# Reading a nanobody interface with the repressor SmtB

The starting design is a nanobody (VHH) modelled with its CDR1 and CDR3 loops against the putative transcriptional repressor SmtB from Negativicutes. All structures and outcomes here are computed predictions, not measurements, and real binding may differ.

Target sequence: MALETQAPKLSQEYIQPLADVFKVLGDPTRLRILRLLMNGEVCVRCISEELGMGQSAVSHQLRILRDARLVQFRREGKNVQYSLADAHVFTLLNVGLEHVAE

Starting nanobody: QVQLVESGGGLVQAGGSLRLSCAASGFTKDRFHSAWFRRAPGKEREFVAAISSSGGTTYYTDSVKGRFTISRDHAKNTVSLQMNSLRPEDTAVYYCARVLPSGGGYSESMIAYWGQGTRVTVSA

Predicted structure:
């Protein structure tokens, strides 16, 4: 089977946005946060306690993840609960974990 | 491997009751909202009810409010849907789901895990 020729320029418009998403994902601290969220919603204090990080440091990382549309939040009383942004993010992380665990 | 297994479906006369159950296994820690969806013959799957990860908050689609009750047993990691005053229009395959909660509601784009479904038939 011959290798496929490089796609036209129209396909190029997604390469940089896709690379940017992977740059955000390519951080062990952010991946540890995302791993907690793969089990459902978690508050900032709970993330801080689980990872041994200061709450301001956790909030900073969550802002980066939110700006990349990888996480979302909802308010529950005085607390903010974070979760993965959608099922696409959940699937992406699962596939990555399956690959590295081979 | 996470699995969701529904049970409790069957045939029931209008006005009757059924209790659906969803057993979950394979979770290290289950912090998801849980939901029931249903698919009537010839229709798209629709949201029925949801319960927060803590069990403190419940949500219902308008057509089932006052008739259906969702509940959660954390010790057994099961979610139940008590369906009372059943109507023929409640006939559907009912699916248990674990949901990535958002402020925007419970759509299929937010489902992390689906069960296989259990059939409920309500006869006149």
């Amino acid at each position: 089977m011959a290798l496929e020729t490089q796609a036209p320029k129209l396909s190029q418009e997604y390469i940089q946005p896709l690379a940017d998403v992977f740059k955000v994902l390519g951080d062990p601290t952010r991946l540890r946060i995302l791993r907690l969220l793969m089990n459902g919603e978690v508050c900032v204090r709970c993330i801080s306690e689980e990872l041994g990080m200061g709450q301001s440091a956790v909030s900073h990382q969550l802002r980066i993840l939110r700006d990349a549309r990888l996480v979302q939040f909802r308010r529950e009383g005085k607390n903010v609960q974070y979760s993965l942004a959608d099922a696409h993010v959940f699937t992406l992380l699962n596939v990555g974990l399956e690959h590295v665990a081979e | 491997q996470v699995q969701l297994v529904e049970s409790g479906g069957g045939l029931v006369q209008a006005g009757g009751s059924l209790r659906l159950s969803c057993a979950a296994s394979g979770f290290t820690k289950d912090r998801f909202h849980s939901a029931w969806f249903r698919r009537a013959p010839g229709k798209e799957r629709e949201f029925v009810a949801a319960i927060s990860s803590s069990g403190g908050t419940t949500y219902y689609t308008d057509s089932v409010k006052g008739r259906f009750t969702i509940s959660r047993d954390h010790a057994k990691n099961t979610v139940s849907l008590q369906m009372n005053s059943l109507r023929p229009e409640d006939t559907a395959v009912y699916y248990c789901a674990r949901v990535l909660p958002s402020g925007g509601g419970y759509s299929e784009s937010m489902i992390a895990y689906w069960g296989q479904g259990t059939r409920v038939t309500v006869s006149a």

Numbering is sequential along each chain, not by an antibody scheme, and residues are the nanobody's unless marked as the target's.

In CDR1, Arg31 pairs its backbone with those of target Asn39 and Glu41, Phe32 rests alongside, and His33 hydrogen-bonds to target Glu41 and Arg74. In CDR3, Pro101 meets the target's strands, Leu100, Ser109 and Met110 gather around target Asp86 and Ala87, and Ala112 and Tyr113 lean on target Phe90.

Each variant is made from the running best, initially this design, and compared with it. Substitutions carry forward only where stated.

## The target's surface from Leu37 to Phe90

Problem: Leu100 in CDR3 lies against target Asp86. What does Leu100Trp do?

Solution: The modelled interface improves, and Trp100 joins the running best. It hydrogen-bonds to the backbone of target Leu37 and spreads over target Met38, Gly40, Ser83, Leu84 and Phe90. This broad coverage probably outweighs the costs: Pro101 loses its backbone hydrogen bonds, and Ala112 slips off target Phe90.

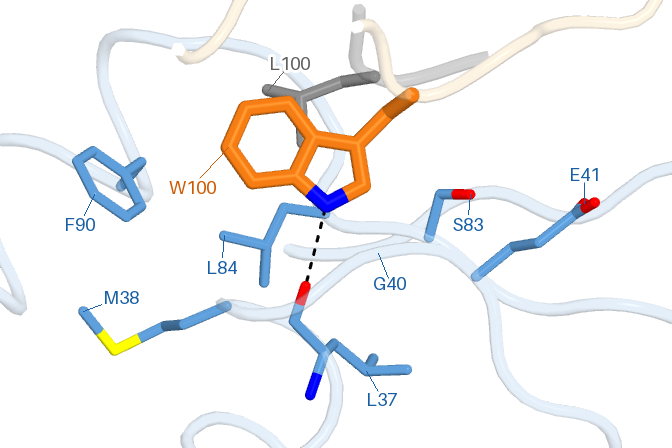
Leu100Trp, with the old side chain gray, the new one orange, and target residues including Leu37, Met38 and Phe90 blue. Only one of the repeated predictions is pictured each time, with dashes for its possible hydrogen bonds; some don't hold up in repeat predictions, and the text doesn't count them.

Problem: Besides its backbone pairing, Arg31 touches target Gly40 and Val42 and forms a salt bridge with target Glu50. What if Arg31His comes with Trp100Leu, which removes the ring spanning target Leu37 to Phe90?

Solution: The variant comes out behind in the prediction. It cannot be placed reliably on the target. Losing the salt bridge, the ring or both could be responsible.

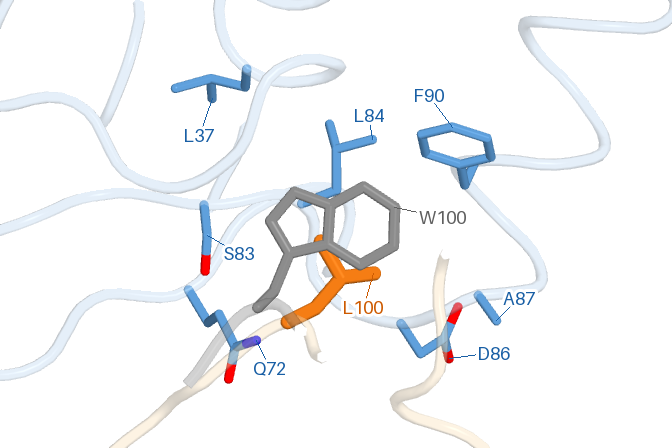
Trp100Leu near target Leu37, Leu84, Asp86 and Phe90.

## CDR1 and the far end of CDR3

Problem: Lys29 forms a salt bridge with target Glu50, while His33 bonds to target Glu41 and Arg74. How do Lys29Tyr and His33Tyr fare together?

Solution: The calculation strongly disfavors the pair. No dependable arrangement emerges; disrupted polar contacts are a plausible cause, though neither substitution can be singled out.

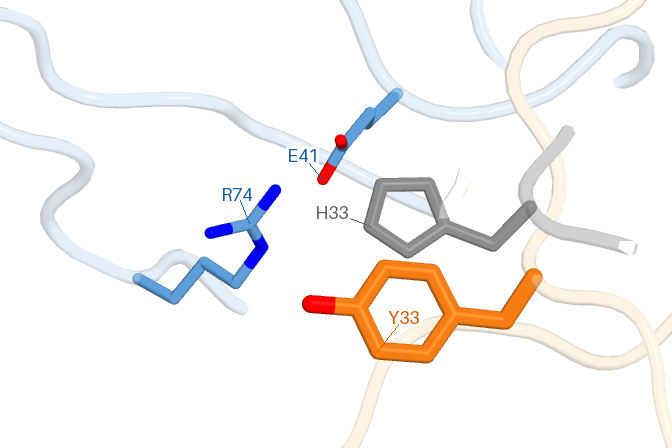
His33Tyr beside target Glu41 and Arg74.

Problem: Ala112 now has no steady contact with the target. What follows from Ala112Val?

Solution: The modelled interaction gets weaker. The nanobody's placement becomes uncertain, so contacts do not explain the result. Valine may lack room while Trp100 occupies target Phe90.

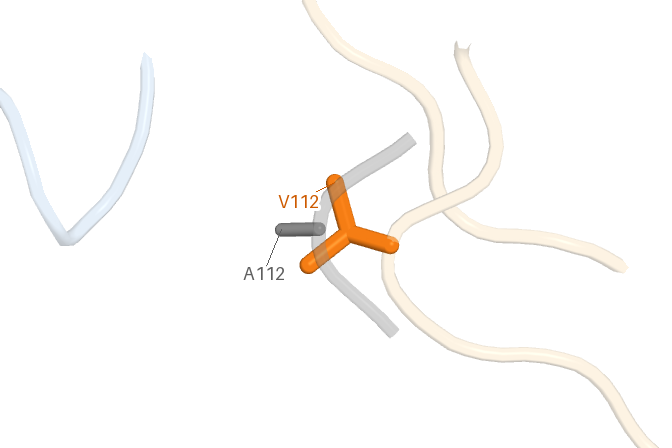
Ala112Val, with no target residue close enough to draw.

Problem: Phe32 rests on target Asn39 and Gly40, and Ile111 grazes target Ala87. What happens with Phe32Tyr plus Ile111Arg?

Solution: The modelled interface deteriorates sharply, leaving no trustworthy pose. Both substitutions add polarity to hydrophobic side chains, and either might disturb local packing.

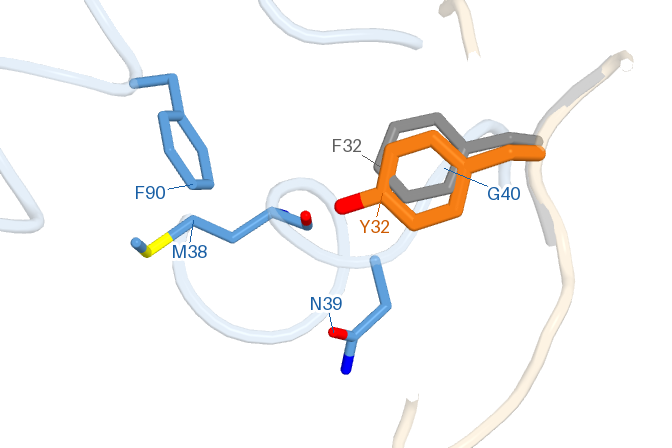
Phe32Tyr, laid onto the earlier design's pose, near target Met38, Asn39, Gly40 and Phe90.

Problem: His33 links target Glu41 and Arg74, and Met110 lies over target Ala85 and Asp86. Where do His33Asn and Met110Tyr leave the design?

Solution: It comes out far behind in the prediction, without a settled position on the target. Asparagine may be too short or tyrosine too bulky, but their effects cannot be separated.

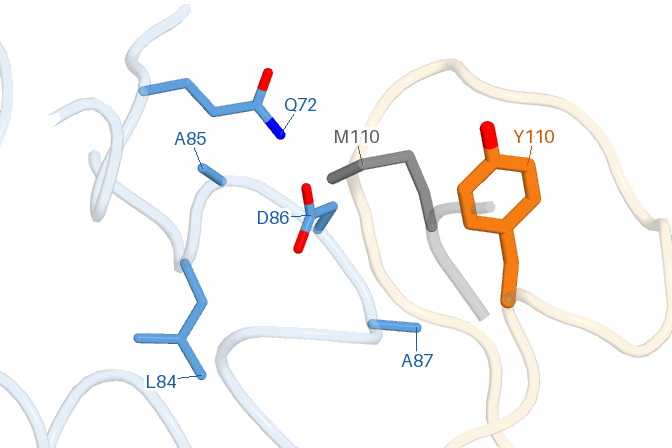
Met110Tyr near target Ala85, Asp86 and Ala87.

Problem: Phe32Leu alone replaces the ring that covers target Asn39 and Gly40. What is the effect?

Solution: This substitution is predicted to destabilize the complex greatly. No reliable contacts can be read. Since leucine is also hydrophobic, the size or flatness of phenylalanine probably matters against this glycine-containing stretch.

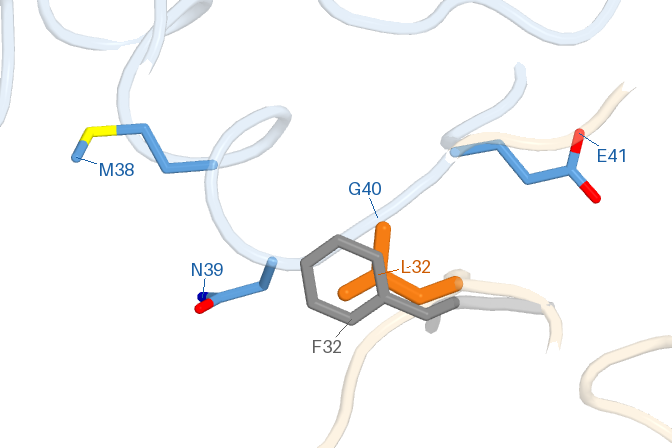
Phe32Leu, laid onto the earlier design's pose, beside target Met38 through Glu41.

## CDR3 around target Asp86 and Phe90

Problem: The backbone of Ser109 hydrogen-bonds to that of target Ala87. What does Ser109Arg change?

Solution: The modelled interaction gets stronger, and Arg109 is carried forward. It keeps the backbone bond and adds a salt bridge with target Asp86. The gain likely comes from pairing that negative charge without giving up existing contacts.

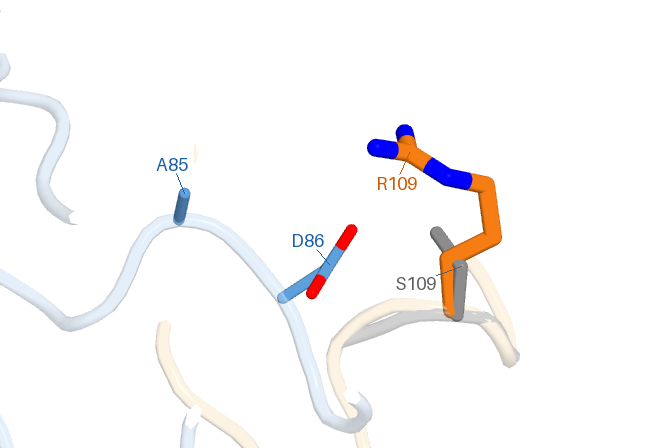
Ser109Arg beside target Ala85 and Asp86.

Problem: Trp100 still bonds to target Leu37 and covers the patch that includes target Met38 and Phe90. With Arg109 present, how does Trp100Leu fare?

Solution: It is disfavored by the calculation. Leucine reaches only target Leu84 and Asp86. Ser53 in CDR2 gains a hydrogen bond to target Glu41, and Pro101 engages target Gln72 and Ser83, but these apparently cannot make up for the missing ring.

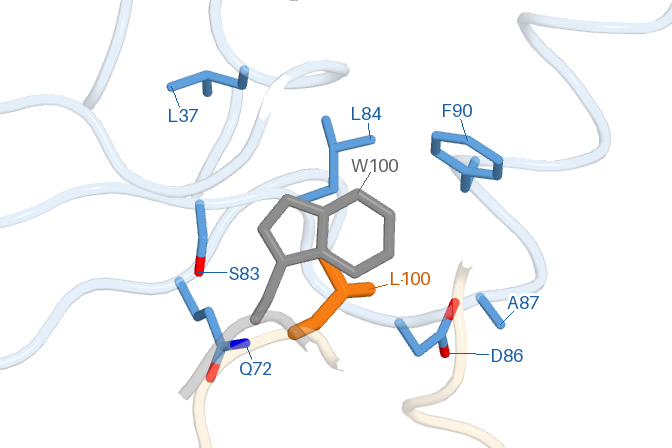
Trp100Leu among target Leu37, Leu84, Asp86 and Phe90.

Problem: Trp100 lies against target Phe90, which Ala112 only brushes. What if Trp100Leu and Ala112Val are made together?

Solution: The pair comes out ahead in the prediction, and both enter the running best. Leu100 again meets target Leu84 and Asp86, the Ser53 and Pro101 hydrogen bonds reappear, and Val112 takes over from Tyr113 against target Phe90. Only valine distinguishes this variant from the previous one, so it earns the credit. Its earlier setback alongside Trp100 suggests that the two compete for space near target Phe90.

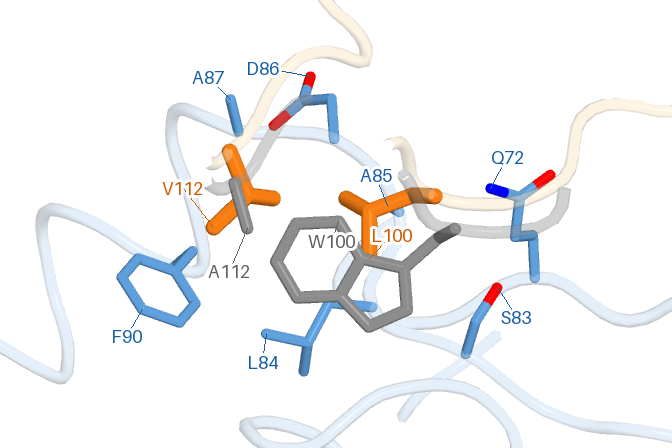
Trp100Leu and Ala112Val with target Leu84, Asp86 and Phe90.

Problem: Tyr113 now makes only glancing contact with target Phe90. What comes of Tyr113Met?

Solution: The prediction is essentially unchanged, and Tyr113 stays. Methionine is just as peripheral, which may explain the tie despite added contacts from Phe32 to target Met38 and from Val112 to target Ala87.

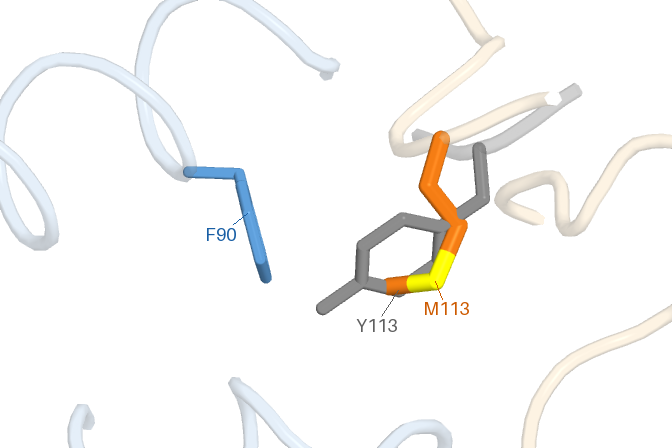
Tyr113Met near target Phe90.

## Target Glu41 and the neighboring strands

Problem: His33 hydrogen-bonds to target Glu41 and Arg74 and also leans on that arginine. How does His33Trp compare?

Solution: The substitution is predicted to stabilize the complex and is kept. Trp33 retains the bond to target Glu41 and rests against target Arg74 without hydrogen-bonding to it. Its indole probably offers a broader face to the arginine while still supplying an NH donor.

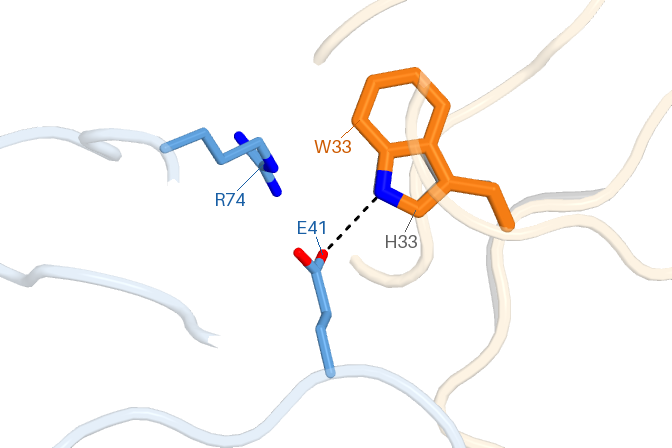
His33Trp with target Glu41 and Arg74.

Problem: Pro101 sits against target Ser83, with a backbone hydrogen bond to target Gln72. What does Pro101Glu do?

Solution: The modelled interface deteriorates greatly. Glutamate touches target Arg74 without forming a salt bridge, and the proline's contacts vanish. The rigid proline ring may be what holds CDR3 in shape here.

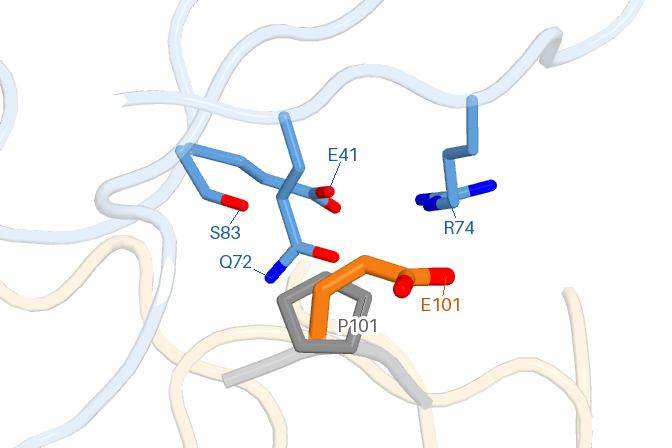
Pro101Glu among target Glu41, Gln72, Arg74 and Ser83.

## CDR3 along target Ser83 to Ala87

Problem: Leu100 contacts target Leu84 and Asp86. What does Leu100Trp do now that Trp33, Arg109 and Val112 are present?

Solution: This time it comes out far behind in the prediction. The ring covers much the same patch as before, including target Phe90, but bonds to the backbone of target Asp86 instead of target Leu37. The contacts alone do not explain so large a loss. Crowding with Val112 would fit the earlier variants, although Trp33 could also contribute.

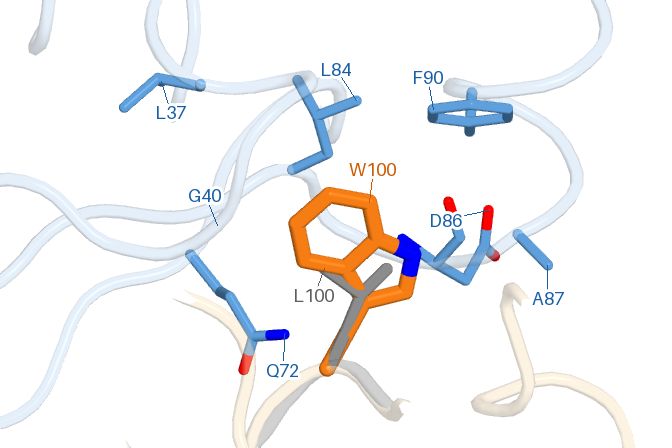
Leu100Trp near target Leu37, Gly40, Asp86 and Phe90.

Problem: Leu100Tyr puts a different ring in place of the leucine on target Leu84 and Asp86. How does it fare?

Solution: The calculation finds the two about level, so Leu100 remains. Tyrosine keeps those contacts, adds target Gly40 and Ser83, and bonds to the backbone of target Leu37. It stays off target Phe90, perhaps leaving Val112 enough room.

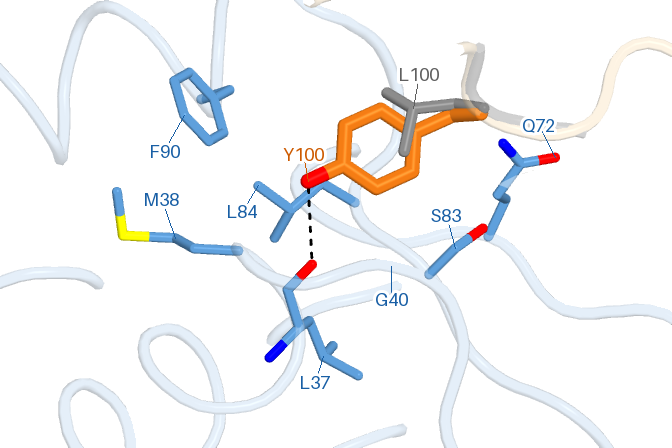
Leu100Tyr with target Leu37, Gly40, Ser83 and Leu84.

Problem: Leu100Val shortens the same side chain facing target Leu84 and Asp86. What results?

Solution: The modelled interaction gets much weaker. Valine keeps target Asp86 but loses target Leu84, and a new contact between Val112 and target Ala87 does not compensate. The position seems to need at least leucine's reach.

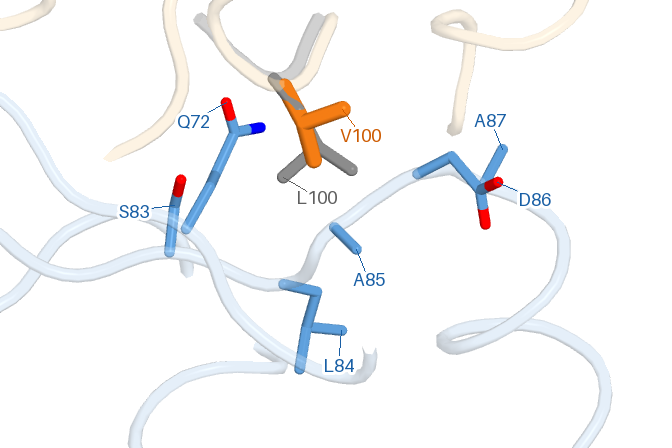
Leu100Val near target Leu84 and Asp86.

Problem: Pro101Asp replaces the proline that engages target Gln72 and Ser83. What is the outcome?

Solution: Aspartate is heavily disfavored by the calculation, which settles on no clear docking geometry. As with glutamate, the loop may loosen, and a negative charge near target Glu41 may add repulsion.

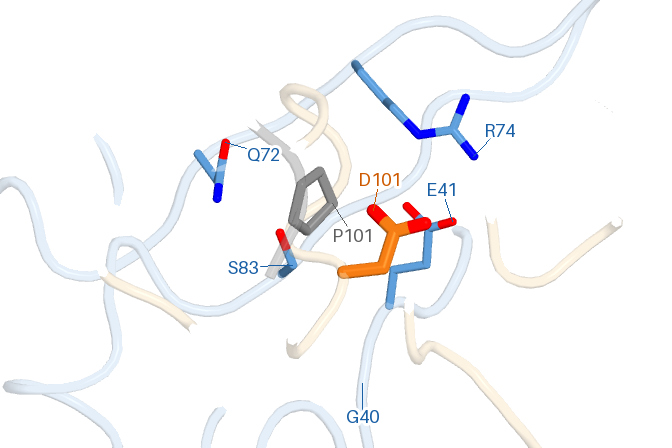
Pro101Asp, laid onto the earlier design's pose, near target Glu41, Gln72, Arg74 and Ser83.

Problem: What about Pro101Ala, which puts a small neutral residue by target Gln72 and Ser83?

Solution: The modelled interface deteriorates, though less than with the acids. Alanine keeps the backbone bond to target Gln72 but loses target Ser83, and Ser53 lets go of target Glu41. This suggests that the ring matters in itself and that an acidic side chain costs still more.

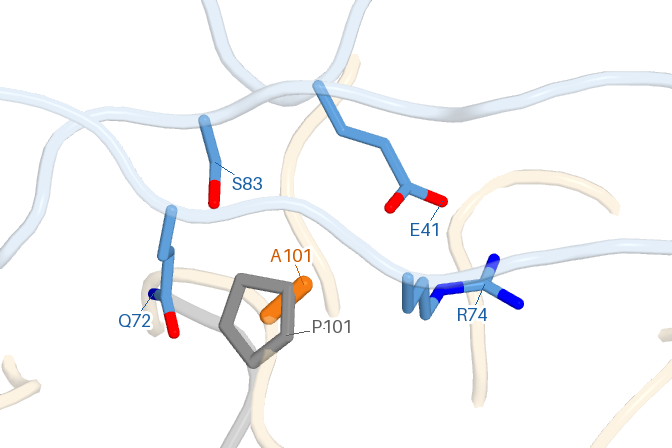
Pro101Ala with target Glu41, Gln72, Arg74 and Ser83.

Problem: Ile111 only skims target Ala87. What does Ile111Met bring?

Solution: The prediction hardly moves, and Ile111 is retained. Methionine touches just as lightly, while Tyr113 returns to target Phe90. Position 111 probably contributes little direct contact.

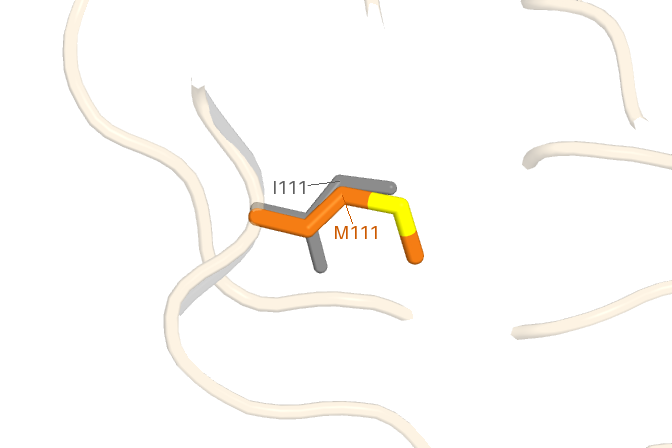
Ile111Met, with no target residue near enough to show.

## The whole interface

The overall best design is the variant that introduced Trp33. It differs from the start by His33Trp, Ser109Arg and Ala112Val, and comes out far ahead of it in the prediction, with a confidently modelled interface.

Final nanobody: QVQLVESGGGLVQAGGSLRLSCAASGFTKDRFWSAWFRRAPGKEREFVAAISSSGGTTYYTDSVKGRFTISRDHAKNTVSLQMNSLRPEDTAVYYCARVLPSGGGYSERMIVYWGQGTRVTVSA

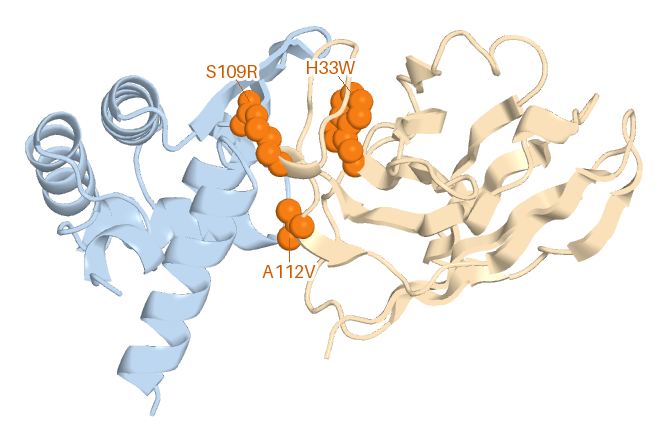
The final complex, with the target pale blue, the nanobody pale orange, and side chains that differ from the start as orange spheres.

In CDR1, the predictions favor phenylalanine at 32 against target Asn39 and Gly40, and tryptophan at 33 to bond with target Glu41 and cover target Arg74. The best design also keeps the backbone pairing of Arg31 and the salt bridges from Lys29 and Arg31 to target Glu50, although neither position is tested alone. Ser53 adds a bond to target Glu41 from CDR2.

In CDR3, they favor proline at 101 against the target's strands, arginine at 109 opposite target Asp86, and valine at 112 on target Phe90. With that valine, position 100 does best with leucine or tyrosine, both of which reach target Leu84. Met110 also rests on target Asp86, while the peripheral positions 111 and 113 tolerate methionine.

The predictions argue against leucine at 32, valine at 100, and alanine or especially an acid at 101. They also disfavor combining Trp100 with Val112: each helps only in the other's absence, so the side chains approaching target Phe90 are best chosen together.